Designing a minibinder against a nicotinate-nucleotide adenylyltransferase

A loop tryptophan is the landmark of this site on a probable nicotinate-nucleotide adenylyltransferase from Bacillota. Every structure and outcome here comes from computer prediction, with nothing measured at the bench.

The target: MIVIFGGSFNPPTIAHYQIANHILKQIDCDKFYFLPVGDRYPKKGLISSVHRVAMLKLVCEHLTNTFVSTIEVEAKKVLTTFETLTLVKSQYPNEEIAFVIGADNLEDLPNWVQYEQLIQNYKLIVFRRDDIDVDEIIHRQFKTFEHQFILLDSFEKMNVSSTEYRENLDRSDLVLNCVDQYVQQHQLYGRGE

The 63-residue starting binder: QNFSVYNDEIERIIESLRDRVKAGEPAQKAIQELASKHADGEDREELVRALAAPVEHGFGPER

In silico complex, binder last:
């Protein structure tokens, strides 16, 4: 199985690391990919993909079978999730492809571009949460595709976000030490001297 | 500068999309209408793709 974890990773946080680590412990992954968005991705304060890819490579050094995919970084246009996963499938035609989705995005999933083709062709990894009844949402909204979901047991979620790190100069604890050192060295997010 | 520059025009269009979706408008319809209002041809198709990204990742600051 090839697992895809897409995101901005601006920067990668301890929460991203914990999600990857928990998936690697519960799923037999041939390869796990962090897949950062490209530079054209319409998000305020998104730093260059050169730095985001470099920081993700540092995170991968603390994980097994974990890599960075530059599919969206190298694309000449903003890709939809279905287009991205189609390119991943073309590189791994004999592998099952799964992607990580946040529980808070499940109700919006039918609004995604080519939603039916996406859910028919690719597995979805979602963590159970105490504040969101993931099982009920899947049973109610995705009944015919219930078998496409890989439900993982909740873990104690750290209250960590990339936005909190960027906005609070004293919160070096929200990222891996290697990431914080990279941020300081390159004077990212208003850090460093 | 170590930060990517976000386009002010795209930011305003995404804010419009957020408001319309939050008010209950179907996201794909809102995307098509906003893209047609602000671009044509290949630029319109690129804008459709750019507006789909916030829908696929939510409108929050994290994914």
């Amino acid at each position: 199985m090839i697992v895809i974890f897409g995101g901005s990773f601006n920067p990668p946080t301890i929460a991203h690391y914990q999600i990857a680590n928990h998936i690697l412990k519960q799923i037999d992954c041939d390869k796990f990919y962090f897949l950062p968005v490209g530079d054209r991705y319409p998000k305020k304060g998104l730093i260059s993909s050169v730095h985001r890819v470099a920081m993700l490579k540092l995170v991968c050094e603390h994980l097994t079978n974990t890599f960075v995919s530059t599919i969206e970084v190298e694309a000449k246009k903003v890709l939809t999730t279905f287009e991205t996963l189609t390119l991943v499938k073309s590189q791994y035609p004999n592998e099952e492809i799964a992607f990580v989705i946040g529980a808070d995005n499940l109700e919006d999933l039918p609004n995604w571009v080519q939603y039916e083709q996406l859910i028919q062709n690719y597995k979805l990894i979602v963590f159970r949460r105490d504040d969101i009844d993931v099982d009920e949402i899947i049973h109610r909204q995705f009944k015919t595709f219930e078998h496409q979901f890989i439900l993982l047991d909740s873990f104690e979620k750290m209250n960590v976000s990339s936005t909190e790190y960027r906005e609070n100069l004293d919160r070096s604890d929200l990222v891996l030490n290697c990431v914080d050192q990279y941020v300081q060295q390159h004077q990212l997010y208003g850090r460093g001297e | 500068q170590n930060f990517s520059v976000y386009n002010d025009e795209i930011e305003r269009i995404i804010e419009s999309l957020r408001d319309r979706v939050k008010a209950g408008e179907p996201a794909q319809k809102a995307i098509q209408e906003l893209a047609s209002k602000h671009a044509d041809g290949e630029d319109r198709e690129e804008l459709v793709r750019a507006l789909a990204a916030p829908v696929e990742h939510g409108f929050g600051p994290e994914r």

Each variant is built on the best design so far, called the reference, and compared with it.

The first mutation is Glu56→Ile, in the binder's third helix. The glutamate hydrogen-bonds to the target's Thr81 and the backbones of Thr81 and Val113, while resting against Trp112. Predicted binding is reduced, and no reliable pose emerges. Isoleucine's side chain cannot accept hydrogen bonds, which probably explains the loss.

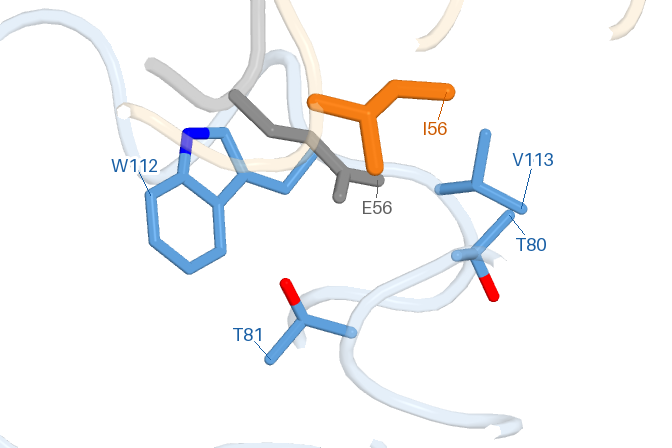
Glu56→Ile near Thr81, Trp112 and Val113, with the old side chain gray, the new one orange and target residues blue. In every panel, a dashed line is a polar contact in that particular model; a bond that most other predictions lack is treated as absent in the text.

Asn2→Thr changes a loop residue with no lasting target contact. Predicted binding is unchanged. Threonine finds no partner either, and the starting design remains the reference.

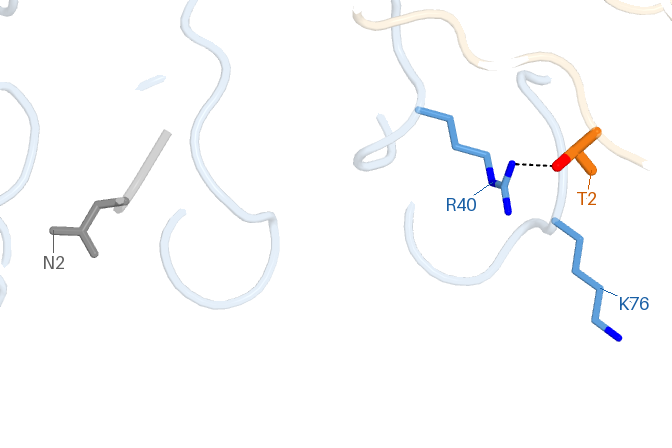
Asn2→Thr beside the target's Arg40 and Lys76.

Ser16→Glu comes with Pro61→Lys. Ser16, in the first helix, makes no steady contact, while the backbone of Pro61, in the tail, bonds to the target's Lys43. The pair improves predicted binding and becomes the reference. The pose moves, Lys61 grazes the target's Asp104, and binder Arg63 reaches Phe99. Removing proline may free the tail, though neither mutation is tested alone.

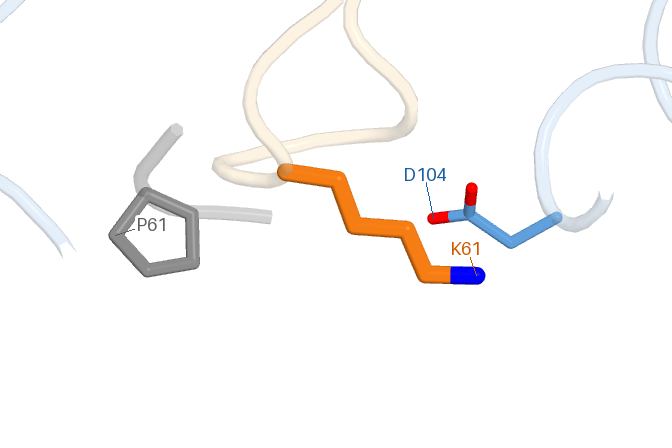
Pro61→Lys near the target's Asp104.

Arg49→Leu replaces a third-helix residue that forms a salt bridge with the target's Glu83, bonds to Val78's backbone and lies along Lys77 despite their shared charge. Predicted binding is reduced, with no dependable pose. The arginine's polar contacts seem to outweigh any repulsion from the lysine.

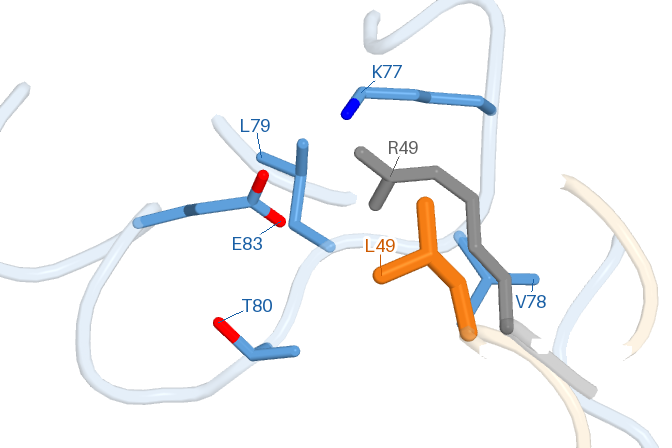
Arg49→Leu among the target's Lys77, Val78 and Glu83.

Next are Ala50→Gly and Glu56→Ser. The alanine brushes the target's Pro42, and the glutamate holds Thr81 and Trp112. This variant has reduced predicted binding and cannot be placed with confidence. Serine may be too short to reach, and glycine may loosen the helix.

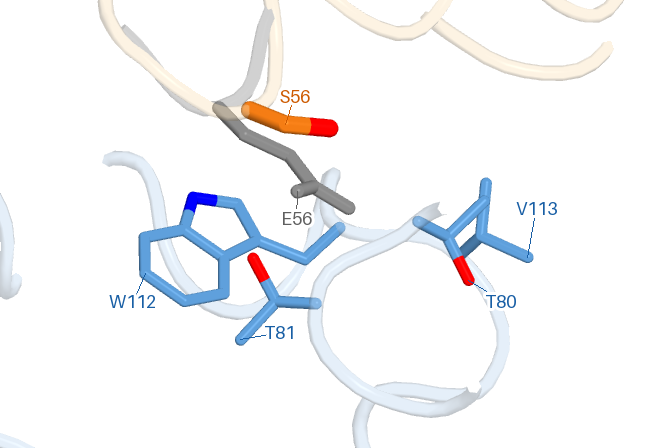
Glu56→Ser near the target's Thr81, Trp112 and Val113.

Tyr6→Gln accompanies Arg49→His. The tyrosine lies across the target's Pro42, Lys43 and Lys44, and the arginine pairs with Glu83. Predicted binding is reduced. Gln6 loses hold of that loop, while His49 touches Val78 and keeps a hydrogen bond to Glu83 in place of the salt bridge. Either loss could be responsible.

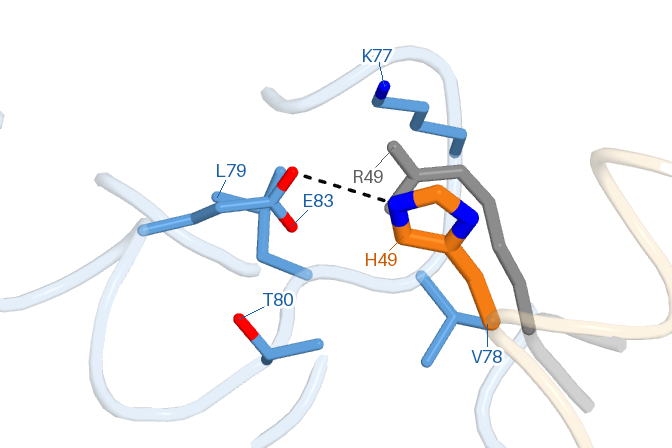
Arg49→His with the target's Lys77, Val78 and Glu83.

Lys37→Arg and Lys61→Arg both conserve charge. Lys37, in the second helix, has no steady partner, and Lys61 skims the target's Asp104. Predicted binding is improved, so both are carried forward. Arg37 stays free, Arg61 lightly meets Asp104, Asn105 and Asp108, and binder Glu56 regains its bond to Val113's backbone. Arginine may suit that acidic patch, but such faint contacts explain little.

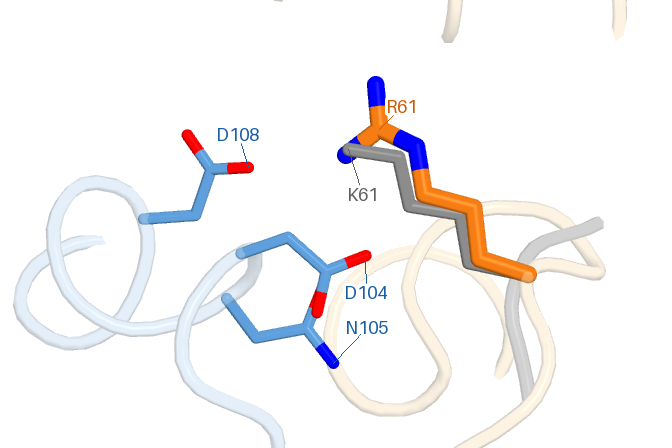
Lys61→Arg near the target's Asp104, Asn105 and Asp108.

Glu56→Met is paired with Arg63→Met. The glutamate has its bonds to Thr81 and Val113, while the terminal arginine sits against the target's Phe5, Gly6 and Phe99, bonding to Gly6's backbone. Predicted binding is greatly reduced, leaving no trustworthy pose. Methionine offers length but probably replaces neither residue's polar contacts.

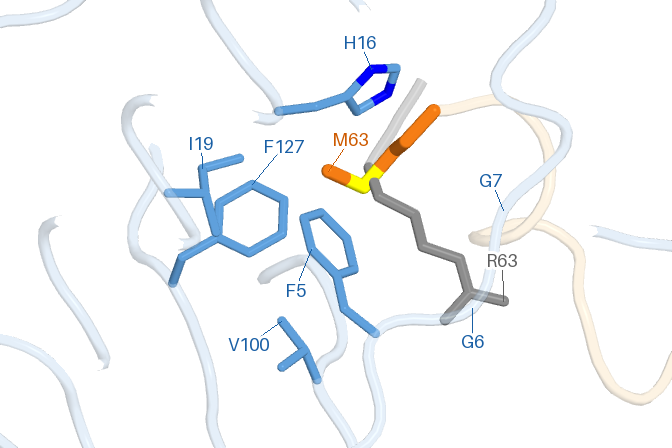
Arg63→Met near the target's Phe5, Gly6 and Gly7.

Tyr6→Phe, Ala27→Leu, Glu56→Phe and Arg63→Leu arrive together. The old residues contact, respectively, the target's Pro42 loop, Asn111, the Thr81 and Trp112 region, and the stretch around Gly6. The result is a large reduction in predicted binding, without a credible pose. Losing Glu56 could be enough, though the effects cannot be separated.

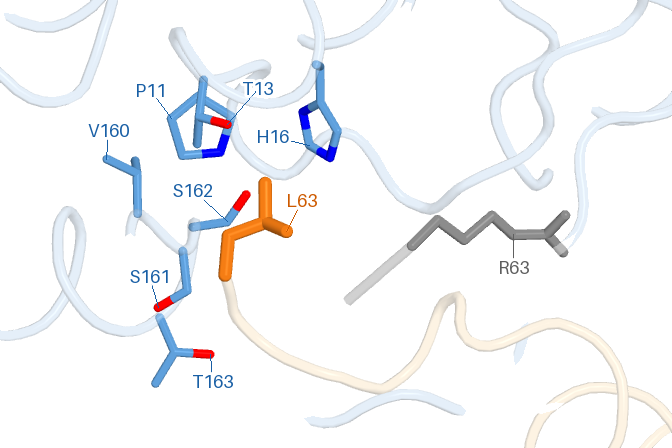
Arg63→Leu with the target's His16, Ser162 and Thr163.

Another variant combines Ala50→Leu, Ala52→His, Arg61→Lys and Glu62→Asp. The alanines just reach the target's Pro42 and Val113, Arg61 skirts the acidic patch, and Glu62 rests on Ser161. With predicted binding improved, this becomes the reference. Leu50 now sits against Pro42 and His52 against Val113, while Lys61 grazes Lys43 and Asp62 hydrogen-bonds to His16. The larger helix side chains plausibly fill gaps, but the credit belongs to the set.

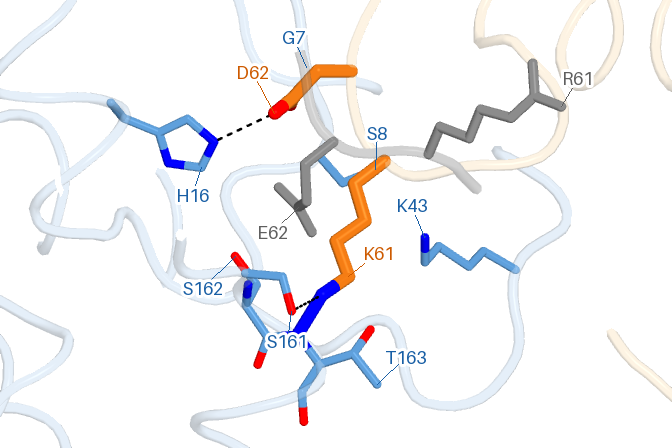
Glu62→Asp and Arg61→Lys near the target's His16, Lys43 and Ser161.

Lys61→Pro and Asp62→Glu restore the starting tail, replacing the residues that meet the target's Lys43 and His16. Predicted binding is reduced. Yet Pro61's backbone bonds to Lys43 and Thr163, and Glu62 bonds to Ser162 and Thr163. The contacts do not explain this result, although it suggests that the lysine and aspartate together contribute to the previous gain.

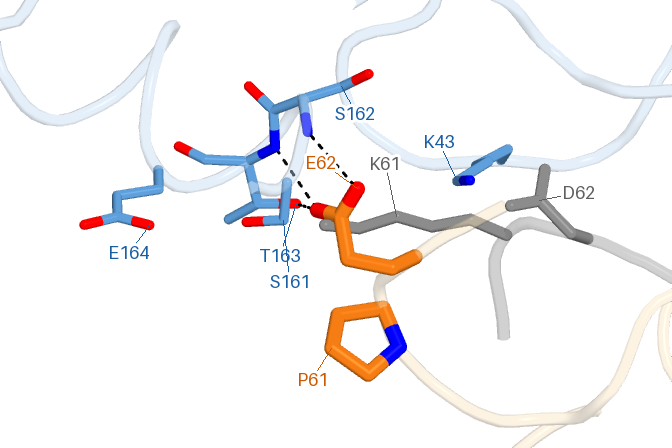
Asp62→Glu and Lys61→Pro beside the target's Lys43, Ser162 and Thr163.

Leu50→Phe comes with Arg63→Gly. The leucine covers the target's Pro42. In this reference, the arginine forms a salt bridge with Glu72, leans on Thr81 and Trp112, and bonds through its backbone to Gly102 and Asn105. Predicted binding is sharply reduced. Phe50 meets Val78 instead, and Gly63 only brushes His16 and Phe127. The missing arginine is a plausible cause, but so is the bulkier ring.

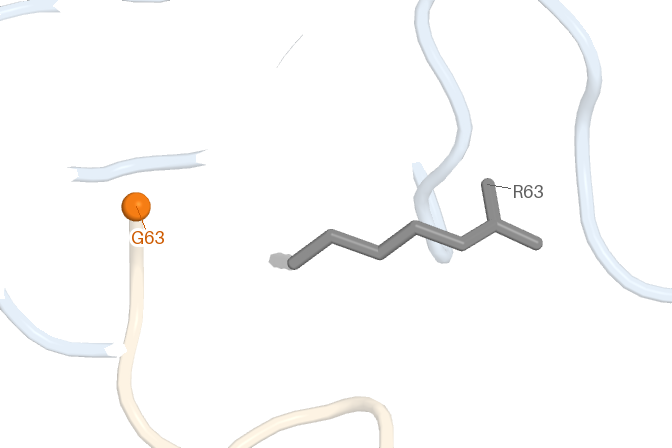
Arg63→Gly, with no target residue close enough to draw.

Ser4→Ala and Asp40→Gln alter binder loop residues that lack steady target contacts. They leave predicted binding essentially unchanged. Neither replacement engages the target, and neither is kept.

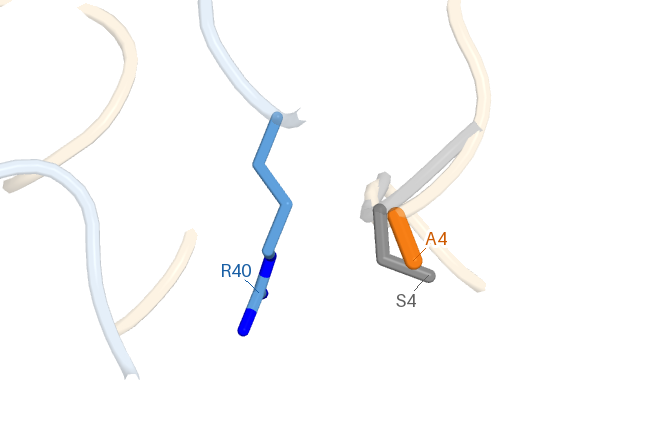
Ser4→Ala near the target's Arg40.

Glu56→His puts a polar ring in place of the carboxylate that contacts Thr81, Trp112 and Val113. Predicted binding is much reduced, and the pose becomes uncertain. Polarity alone appears insufficient, so glutamate's reach and ability to accept hydrogen bonds probably both matter.

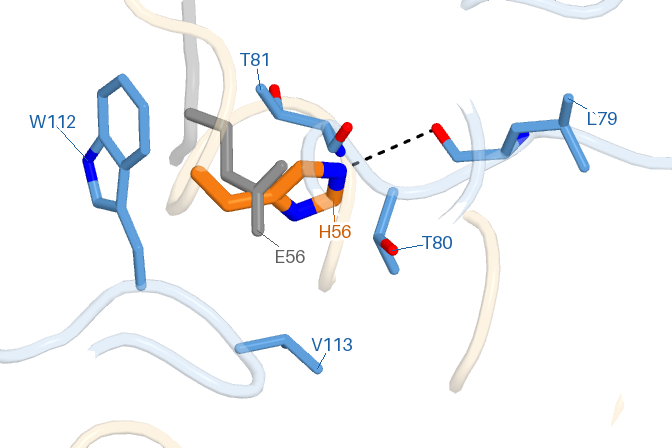
Glu56→His among the target's Thr81, Trp112 and Val113.

Pro54→Ala replaces a third-helix proline that presses against the target's Pro42. Predicted binding is improved, and the mutation is kept. Ala54 only grazes Tyr41, but binder His57 gains contact with Val37. Alanine restores a backbone NH, which may let the helix settle better against the target.

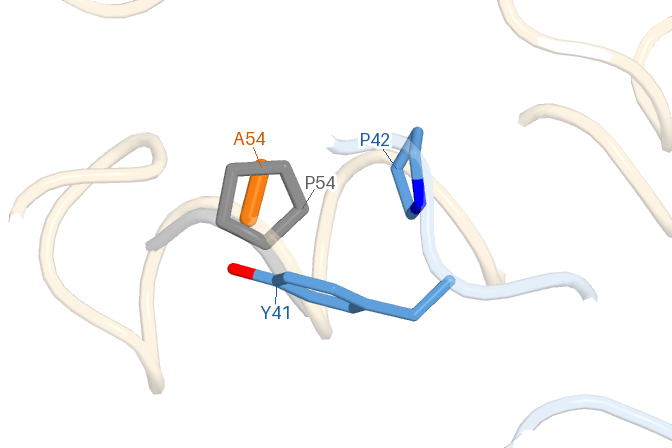
Pro54→Ala beside the target's Tyr41 and Pro42.

That variant is the best overall, with a confidently modelled interface and predicted binding greatly improved over the start. It carries Ser16→Glu, Lys37→Arg, Ala50→Leu, Ala52→His, Pro54→Ala, Pro61→Lys and Glu62→Asp.

The final binder: QNFSVYNDEIERIIEELRDRVKAGEPAQKAIQELASRHADGEDREELVRLLHAAVEHGFGKDR

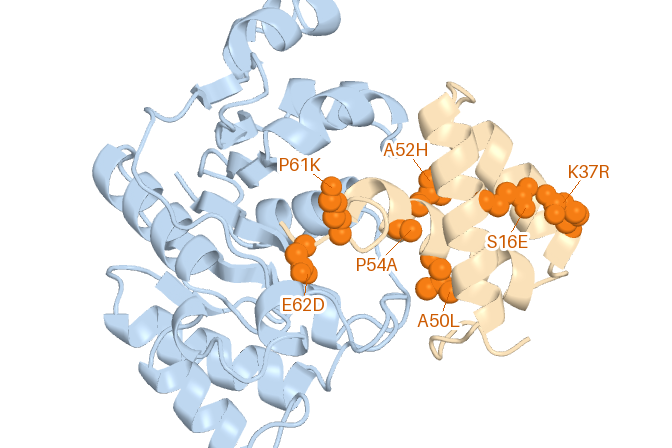
The final complex, with the target pale blue, the binder pale orange and side chains that differ from the start as orange spheres.

The predictions favor a binder anchored by polar residues on its third helix: Glu56, bonding to the target's Thr81 and Val113 beside Trp112, and Arg49, pairing with Glu83. Every variant replacing either has reduced predicted binding. Around them, the target's Tyr41 and Pro42 loop suits aromatic or nonpolar partners, here Tyr6, Leu50, Ala53 and His57, while His52 covers Val113 and Ala27 meets Asn111. Alanine is favored over proline at binder position 54.

In the tail, the predictions prefer Lys61 with Asp62, which finally contacts the target's Lys43, Ser162 and Thr163. Keeping Arg63 is prudent, though it is never mutated alone and has no steady contact in the final model. Avoid trading the charged anchors for hydrophobic or shorter side chains, and treat extra modelled contacts with caution, since they do not always improve predicted binding.